# Fitting a nanobody to an AdoMet activation domain

How does a binder cover an oily patch of protein while accommodating the charges around it? This site, on an AdoMet activation domain-containing protein from Spirochaetota, mixes aromatic and aliphatic side chains with acidic and basic ones. Burying the nonpolar groups can pay, but polar groups that lose their water need new partners.

The target sequence is: MEVLLSVEEVLPSLDRTIKGMGYRANSMEPYFIVLAQKGLENAGSLIGPRGIYVEYELKAVSRNEGYFIIGDRKFYPGPRILDRLATARYIVAFAVTIGAEIGLRIRGLAEQGAPVEAYMLDFIAGLAADNVAEAVQRRAETDAATRGLGCTERFSPGYCGWPVAAQKTLFSLLPPNPCGISLNASSMMTPEKSVSGVFGTGPGMGRKAYGCGGCDKENCPERRRMT

The starting nanobody is: EVQLVESGGGLVQPGGSLRLSCAASGFTFGRHLIAWFRQAPGKEREGVSGIISGSGITYYADSVKGRFTISSDNAKNTVYLQMNSLRPEDTAVYYCARVGPFRGGSKFLDLFDYWGKGTLVTVSS

Structure prediction before any mutation:
């Protein structure tokens, strides 16, 4: 199901942007705050949020062999993701993007000798892409709730011990070029500011904070907050 | 604590090559702009190249475009600067820096609060 999304739903707030960068607003110079505000305005005119999700019955789980099966595809997500998904009734596959235009602008800024603006816009774009994924999950959670089902947190190939190569298998469970997203030979998404993954649905399921002690990726979007 | 340690400097003849390394600790590497700066004796510190390692976005000063290449290895928390076709005017102390709490001003340099101690590159006959 393709999800209708507005820019306003997914654009991060200024406070979220500053906190996400690891700073407190009261510890930042006013110039940087102005740059963040300008970056948010630019992102607002450049992003084209799109998302899609497809629900599959969880056909099989093997804890001994480390896999789950949805559709006709087998996935080896690692023991921690498998433990979270093993009791699901359904697995939802999703893909989201904020489009290609913002990435072109970011690279253009860097090429034009404006690397600070490129850095700011790139950071904001990452947050917006995560917000699209969150918005898509919330739509699926609403649908699941009408059936008395809760949802897990999101899991993505390339993070927390799940090989990025699984992304090709995941995309085989979505319509062709979902939301205009394609994969290259290395299983990386184009546009670059895209997110794909899964989450489980089932009776009594809920989101849990995923501890970074079990994830070996420094760029994992689910890493613990700085505090 | 945030730490940046440069290495790979040395003496090289004009036309030669060097690769500088910046090993970082104390922060999440791929969310920050990391940059190389250089300072020749009696001159102001100037930006050379930068990378946002998580996105692969790179920046080069006009004076080094086509000769220098910045890259990162996020698993090793290290940024590299491959310097080819070196010239005597590239002689400087090279510093690795990370964007920090911004202090005002609008120059690229003004946005970096965390610095390594530098590594000397000498390009001489």
């Amino acid at each position: 199901m393709e999800v209708l999304l507005s820019v306003e739903e997914v654009l991060p707030s200024l406070d979220r942007t500053i906190k996400g960068m690891g700073y407190r607003a009261n510890s930042m110079e006013p110039y940087f705050i102005v740059l963040a505000q300008k970056g948010l305005e630019n992102a607002g005119s450049l992003i084209g949020p799109r998302g899609i999700y497809v629900e599959y019955e969880l056909k099989a789980v093997s804890r001994n062999e480390g896999y789950f099966i949805i559709g006709d595809r087998k996935f080896y997500p690692g023991p921690r993701i498998l433990d979270r998904l093993a009791t699901a009734r359904y697995i939802v596959a999703f893909a989201v993007t904020i489009g290609a235009e913002i990435g072109l602008r970011i690279r253009g800024l860097a090429e034009q000798g404006a690397p600070v603006e490129a850095y700011m816009l790139d950071f904001i774009a990452g947050l917006a892409a995560d917000n699209v994924a969150e918005a898509v999950q919330r739509r699926a959670e609403t649908d699941a709730a009408t059936r008395g089902l809760g949802c897990t947190e999101r899991f993505s190939p390339g993070y927390c011990g799940w090989p990025v190569a699984a992304q090709k298998t995941l995309f085989s469970l979505l319509p062709p070029n979902p939301c205009g997203i394609s994969l290259n030979a290395s299983s990386m998404m184009t546009p670059e500011k895209s997110v794909s993954g899964v989450f489980g649905t089932g009776p009594g399921m809920g989101r849990k904070a995923y501890g970074c002690g079990g994830c070996d990726k420094e760029n994992c979007p689910e890493r613990r907050r700085m505090t | 604590e945030v730490q940046l340690v440069e290495s790979g400097g040395g003496l090289v003849q004009p036309g030669g090559s060097l690769r500088l390394s910046c090993a970082a600790s104390g922060f999440t590497f791929g969310r920050h702009l990391i940059a190389w700066f250089r300072q020749a004796p009696g001159k102001e510190r100037e930006g050379v190249s930068g990378i946002i390692s998580g996105s692969g976005i790179t920046y080069y000063a006009d004076s080094v475009k086509g000769r220098f290449t910045i890259s990162s290895d996020n698993a090793k928390n290290t940024v590299y600067l491959q310097m080819n076709s070196l010239r005597p005017e590239d002689t400087a102390v090279y510093y690795c820096a990370r964007v920090g709490p911004f202090r005002g001003g609008s120059k690229f340099l003004d946005l970096f609060d965390y610095w390594g101690k530098g590594t000397l590159v000498t390009v001489s006959s």

Residues are numbered sequentially along each chain, not by an antibody scheme, and belong to the nanobody unless identified as the target's. Each step edits the incumbent, the best design so far. All structures and outcomes here are computed predictions, and real binding may differ.

## 1. V99->M

What does V99->M, a longer side chain in CDR3, do? Computed binding goes up, and the edit is kept. Valine rests against target Y119, whereas methionine only grazes target V116, so the contacts do not explain the gain.

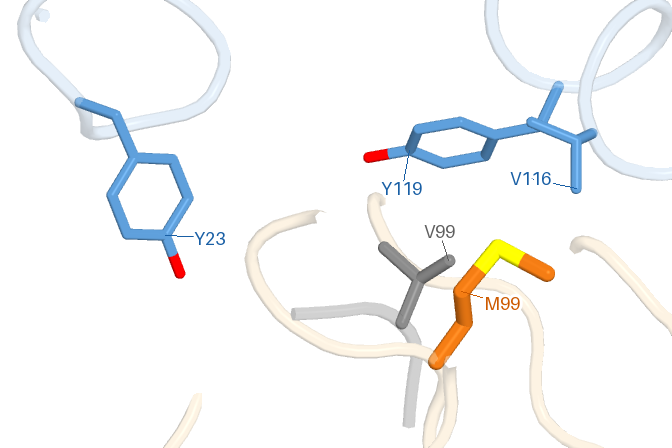
V99->M, with the old side chain in gray, the new one in orange, and target Y23, V116 and Y119 in blue. Dashes in these pictures mark polar contacts in a single prediction; only those that persist from model to model count as bonds in the text.

## 2. F102->L

How does F102->L, from aromatic to aliphatic in CDR3, fare? The modelled interaction gets much weaker. Phenylalanine nestles among target M28, F32, Y119 and M120, with a backbone-to-backbone hydrogen bond to target E29. The variant cannot be placed reliably, suggesting that leucine fills this pocket poorly.

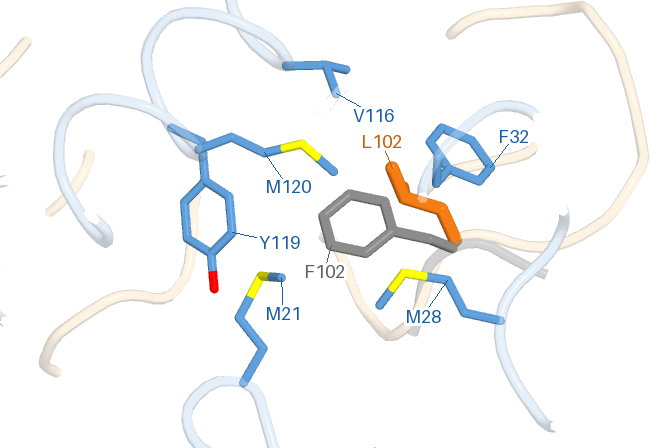
F102->L, overlaid on the earlier pose, among target M28, F32, Y119 and M120.

## 3. S55->L

What follows from S55->L in CDR2? Computed binding drops sharply. Serine hydrogen-bonds to target D122, while the variant finds no dependable pose. Leucine has no hydroxyl and probably puts oily bulk beside the carboxylate.

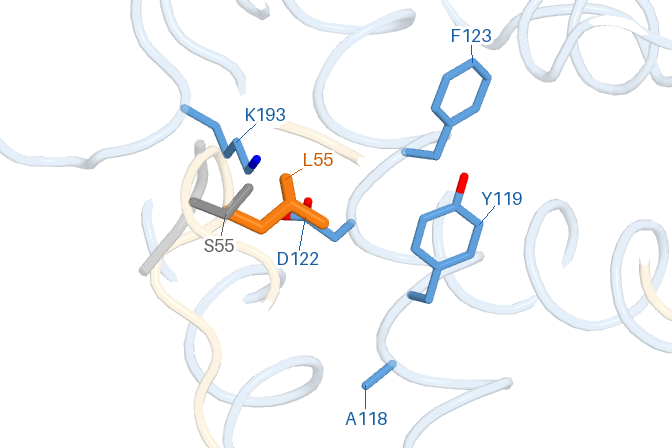
S55->L, overlaid on the earlier pose, near target Y119, D122 and K193.

## 4. L33->V

What happens when L33->V trims a carbon from CDR1? The modelled interaction becomes far weaker. Leucine only brushes target P115 and Y119, yet with valine the docking is uncertain. Reach or branching may matter, but such light contacts hardly explain the loss.

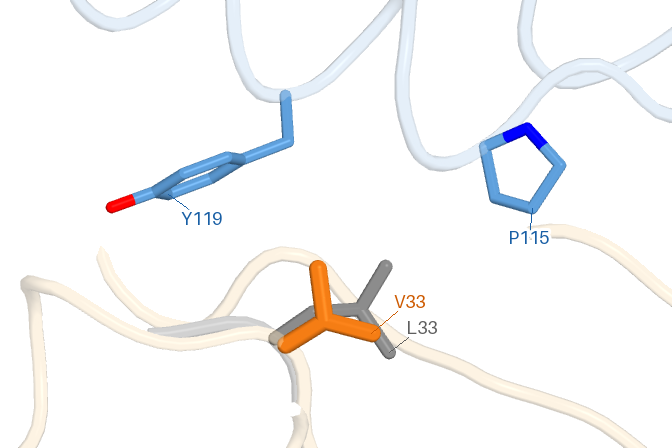
L33->V beside target P115 and Y119.

## 5. R31->N + G100->D + P101->N

How does R31->N + G100->D + P101->N, spanning CDR1 and CDR3, turn out? The modelled interaction gets stronger, and all three edits enter the incumbent.

Position 31 gives up its salt bridge and other contacts with target E218 and its hydrogen bond to target G20, but keeps its backbone bond to target Y119. N101 touches target Y23 more lightly than proline does, while the backbones of D100 and F102 now hydrogen-bond to that tyrosine. R103 also settles against it, and S106 meets target Y31. A reshaped CDR3 may be responsible, though no single edit can take the credit.

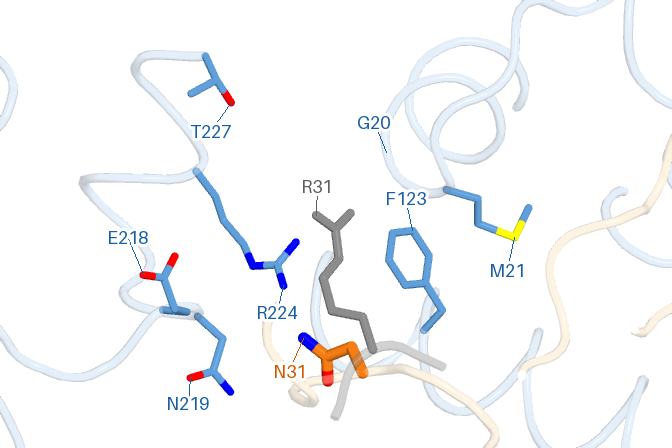
R31->N near target G20, E218 and N219.

## 6. F102->N

What comes of placing an amide in CDR3 with F102->N? Computed binding falls steeply. The incumbent's ring lies among target Y23, M28, F32, Y119 and M120, whereas the variant has no convincing placement. Asparagine is probably too small and polar for those neighbors.

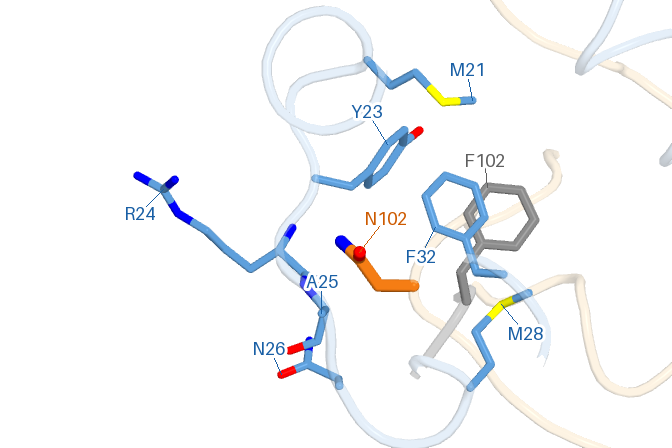
F102->N near target Y23, M28 and F32.

## 7. I57->Y

How does CDR2 respond to I57->Y? The modelled interaction weakens greatly. Isoleucine leans on the target helix at I106 and R107, and tyrosine leaves the pose unresolved. Its long, rigid side chain may not fit there.

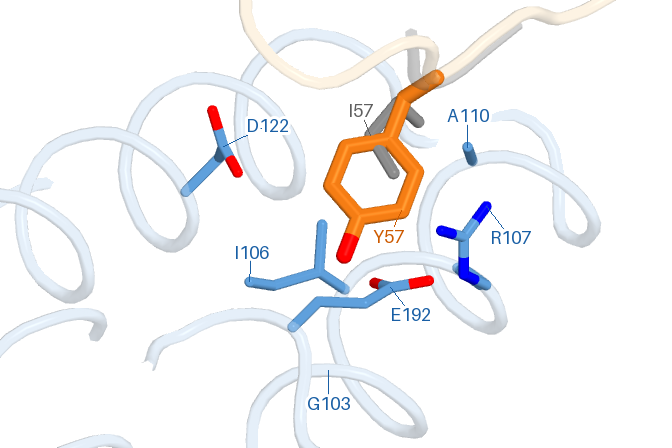
I57->Y, overlaid on the earlier pose, beside target I106, R107 and A110.

## 8. R103->W

What if R103->W trades a CDR3 charge for a large aromatic group? Computed binding goes far down. Arginine lies against target Y23 and S27, but no trustworthy arrangement emerges with tryptophan. This spot may suit a flexible, polar side chain.

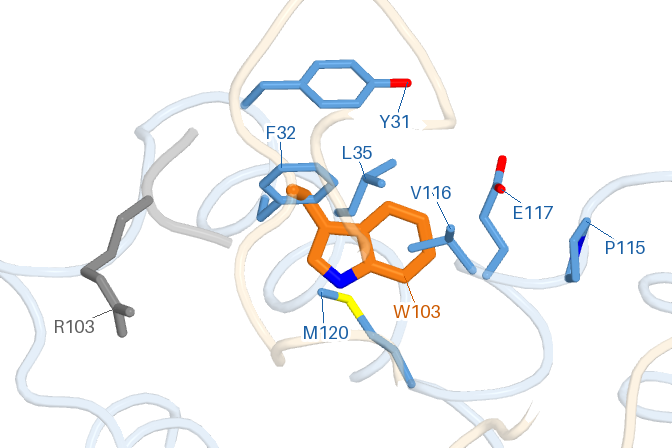
R103->W, overlaid on the earlier pose, with target Y31, F32 and V116.

## 9. Y59->H

What does Y59->H, an exchange of rings in CDR2, bring? The result is a much weaker modelled interaction. Tyrosine sits against target P115, a common aromatic pairing for proline, while the variant's position is uncertain. The smaller, more polar histidine may cover that proline less well.

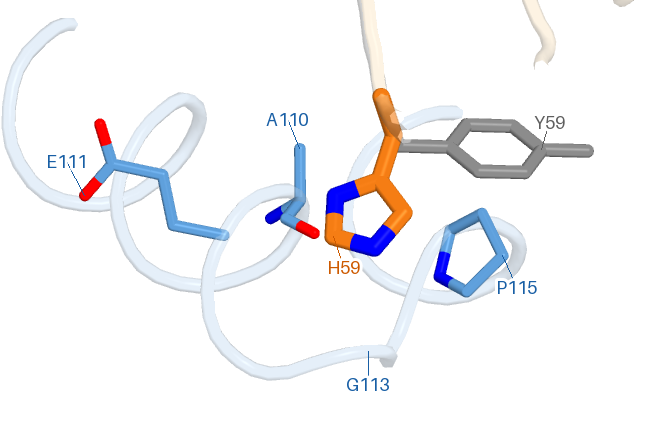
Y59->H, overlaid on the earlier pose, near target A110 and P115.

## 10. L111->F

Where does L111->F, in CDR3, take the design? Computed binding declines heavily. Leucine contacts target F32, whereas phenylalanine reaches target L35 and V116. M99 also gains contact with target V116, but F102 loses its backbone hydrogen bonds to target Y23 and E29, and R103 leaves target Y23. The added bulk appears to displace the loop.

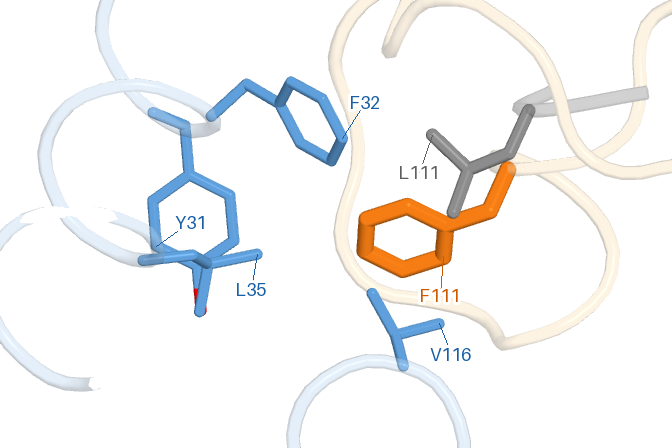
L111->F among target Y31, F32, L35 and V116.

## 11. T28->N + H32->L + F102->W

What is the effect of T28->N + H32->L + F102->W across CDR1 and CDR3? The modelled interaction gets weaker. Position 28 still meets target E218, and position 32 still skims target Y119. Tryptophan retains phenylalanine's contacts and adds target M21 and V116, but N31 loses its backbone bond to target Y119. Wider contact need not mean a better fit, although the loss cannot be assigned to one edit.

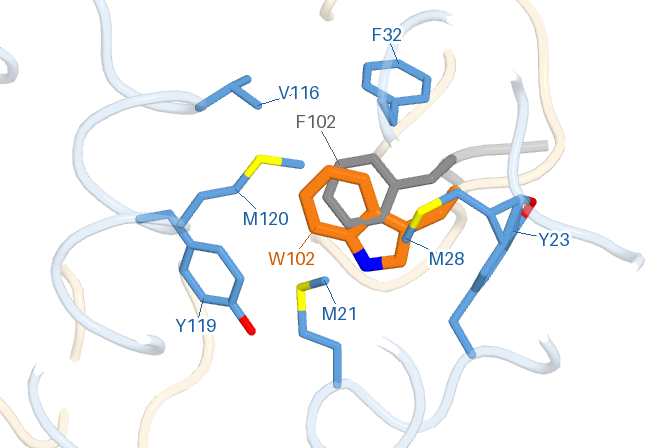
F102->W among target M21, Y23, F32, V116 and Y119.

## 12. S55->R

How does S55->R, a positive charge in CDR2, play out? Computed binding goes down markedly. Arginine replaces serine's hydrogen bond to target D122 with a salt bridge, and the G56 backbone gains a bond to target R107. However, the new charge lies near target K193, also positive, and N31 loses its backbone bond to target Y119. Repulsion and bulk plausibly outweigh the gains.

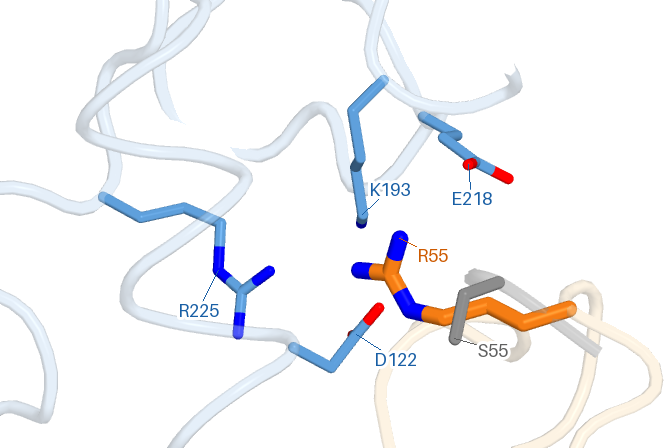
S55->R near target D122 and K193.

## 13. M99->V

What happens when M99->V restores the original CDR3 residue? The modelled interaction is far weaker. In the incumbent, methionine now rests on target Y119, and with valine the complex has no reliable geometry. As in step 1, methionine is preferred, perhaps for its reach and flexibility.

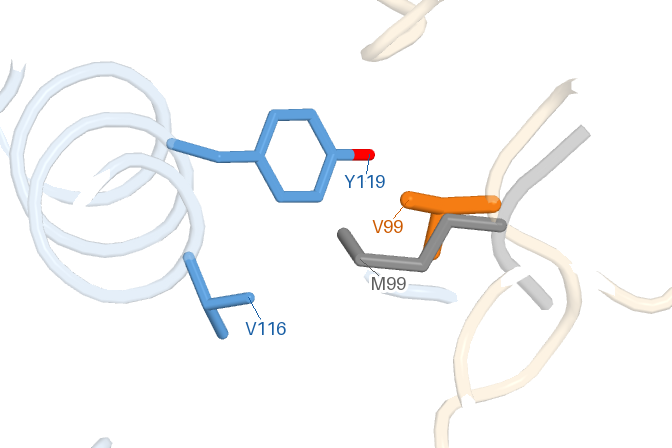
M99->V beside target V116 and Y119.

## 14. F102->L

How does F102->L behave with D100 and N101 beside it in CDR3? Computed binding again plunges. Phenylalanine occupies its pocket with backbone bonds to target Y23 and E29, while the leucine variant has no clear docking. The preference seen in step 2 survives the change of neighbors, probably because the pocket suits a broad ring.

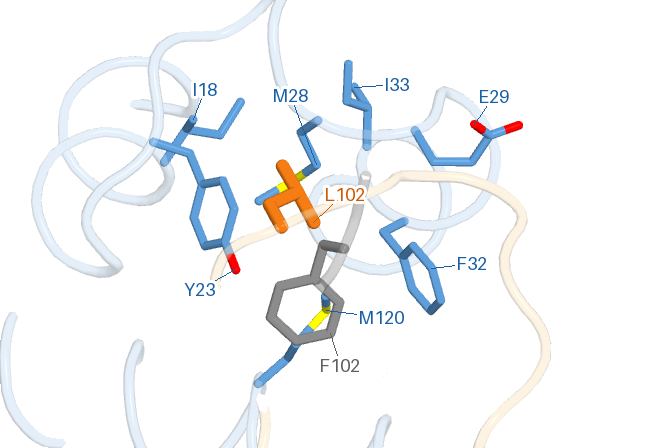
F102->L, overlaid on the earlier pose, near target Y23, M28, E29 and F32.

## 15. I52->Y + S55->H + G105->L

What does I52->Y + S55->H + G105->L do to CDR2 and CDR3 together? It makes the modelled interaction much weaker. In the incumbent, I52 touches target Y119, S55 bonds to target D122, and G105 grazes target F32. All three side chains grow, and the variant cannot be positioned with confidence. Crowding is plausible, but its source is not isolated.

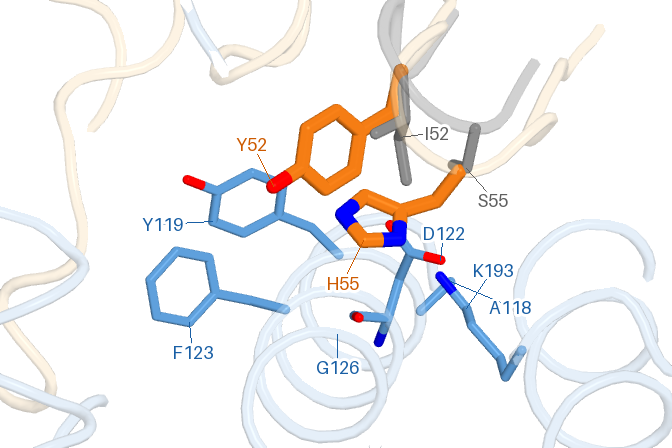
I52->Y + S55->H, overlaid on the earlier pose, near target Y119, D122 and K193.

## 16. N31->R

What results when N31->R returns arginine to CDR1? Computed binding goes up, and this design becomes the incumbent. Asparagine's backbone bond to target Y119 gives way to faint contacts with target Y119 and N219, and the earlier salt bridge does not return, so the contacts leave the gain unexplained. The benefit in step 5 therefore seems to come from the CDR3 pair.

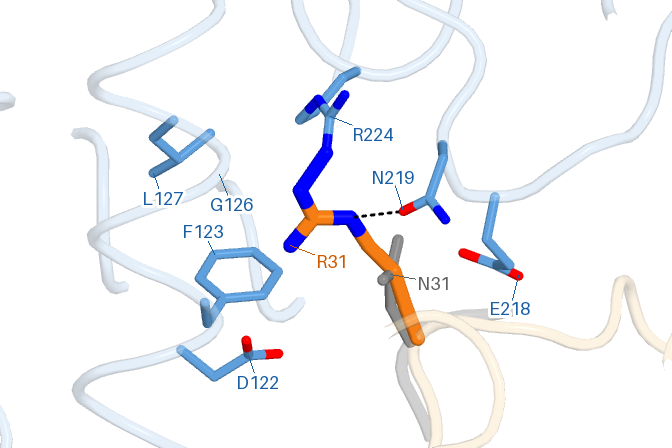
N31->R near target F123, E218 and N219.

## What this target asks of a binder

The best design overall comes from step 16: EVQLVESGGGLVQPGGSLRLSCAASGFTFGRHLIAWFRQAPGKEREGVSGIISGSGITYYADSVKGRFTISSDNAKNTVYLQMNSLRPEDTAVYYCARMDNFRGGSKFLDLFDYWGKGTLVTVSS

It carries V99->M + G100->D + P101->N. Its modelled interaction is far stronger than the starting nanobody's, and its interface is predicted with moderate confidence.

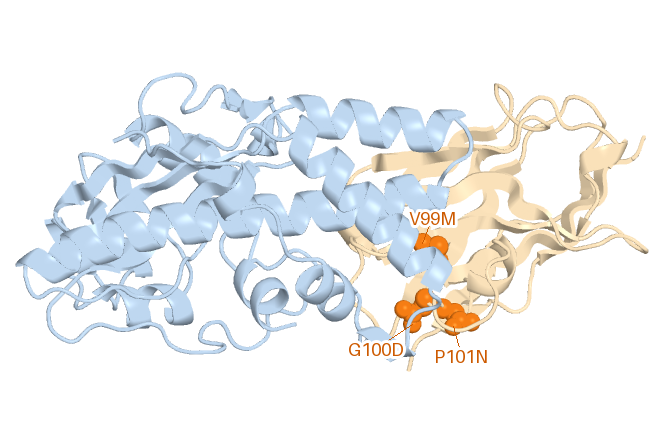
The final complex, with the target in pale blue, the binder in pale orange, and side chains that differ from the start as orange spheres.

In CDR3, the predictions favor phenylalanine at 102, set among target Y23, M28, F32, Y119 and M120, with its backbone bonded to target Y23 and E29. Around it they favor methionine at 99 against target Y119, D100 and N101 as a pair, flexible arginine at 103 beside target Y23, and leucine at 111 on target F32. F108 covers target P115 and V116, though no step tests it.

In the other loops, they favor aliphatic L33 on target Y119, compact I57 on target I106 and R107, and aromatic Y59 on target A110 and P115. I52 also meets target Y119, but is never edited alone. Position 55 suits a small hydroxyl that can hydrogen-bond to both target D122 and K193, and position 31 does better with arginine than asparagine.

The predictions argue against shrinking 33, 59, 99 or 102, enlarging 55, 57, 103 or 111, and pairing a positive charge with target D122 without allowing for the lysine beside it.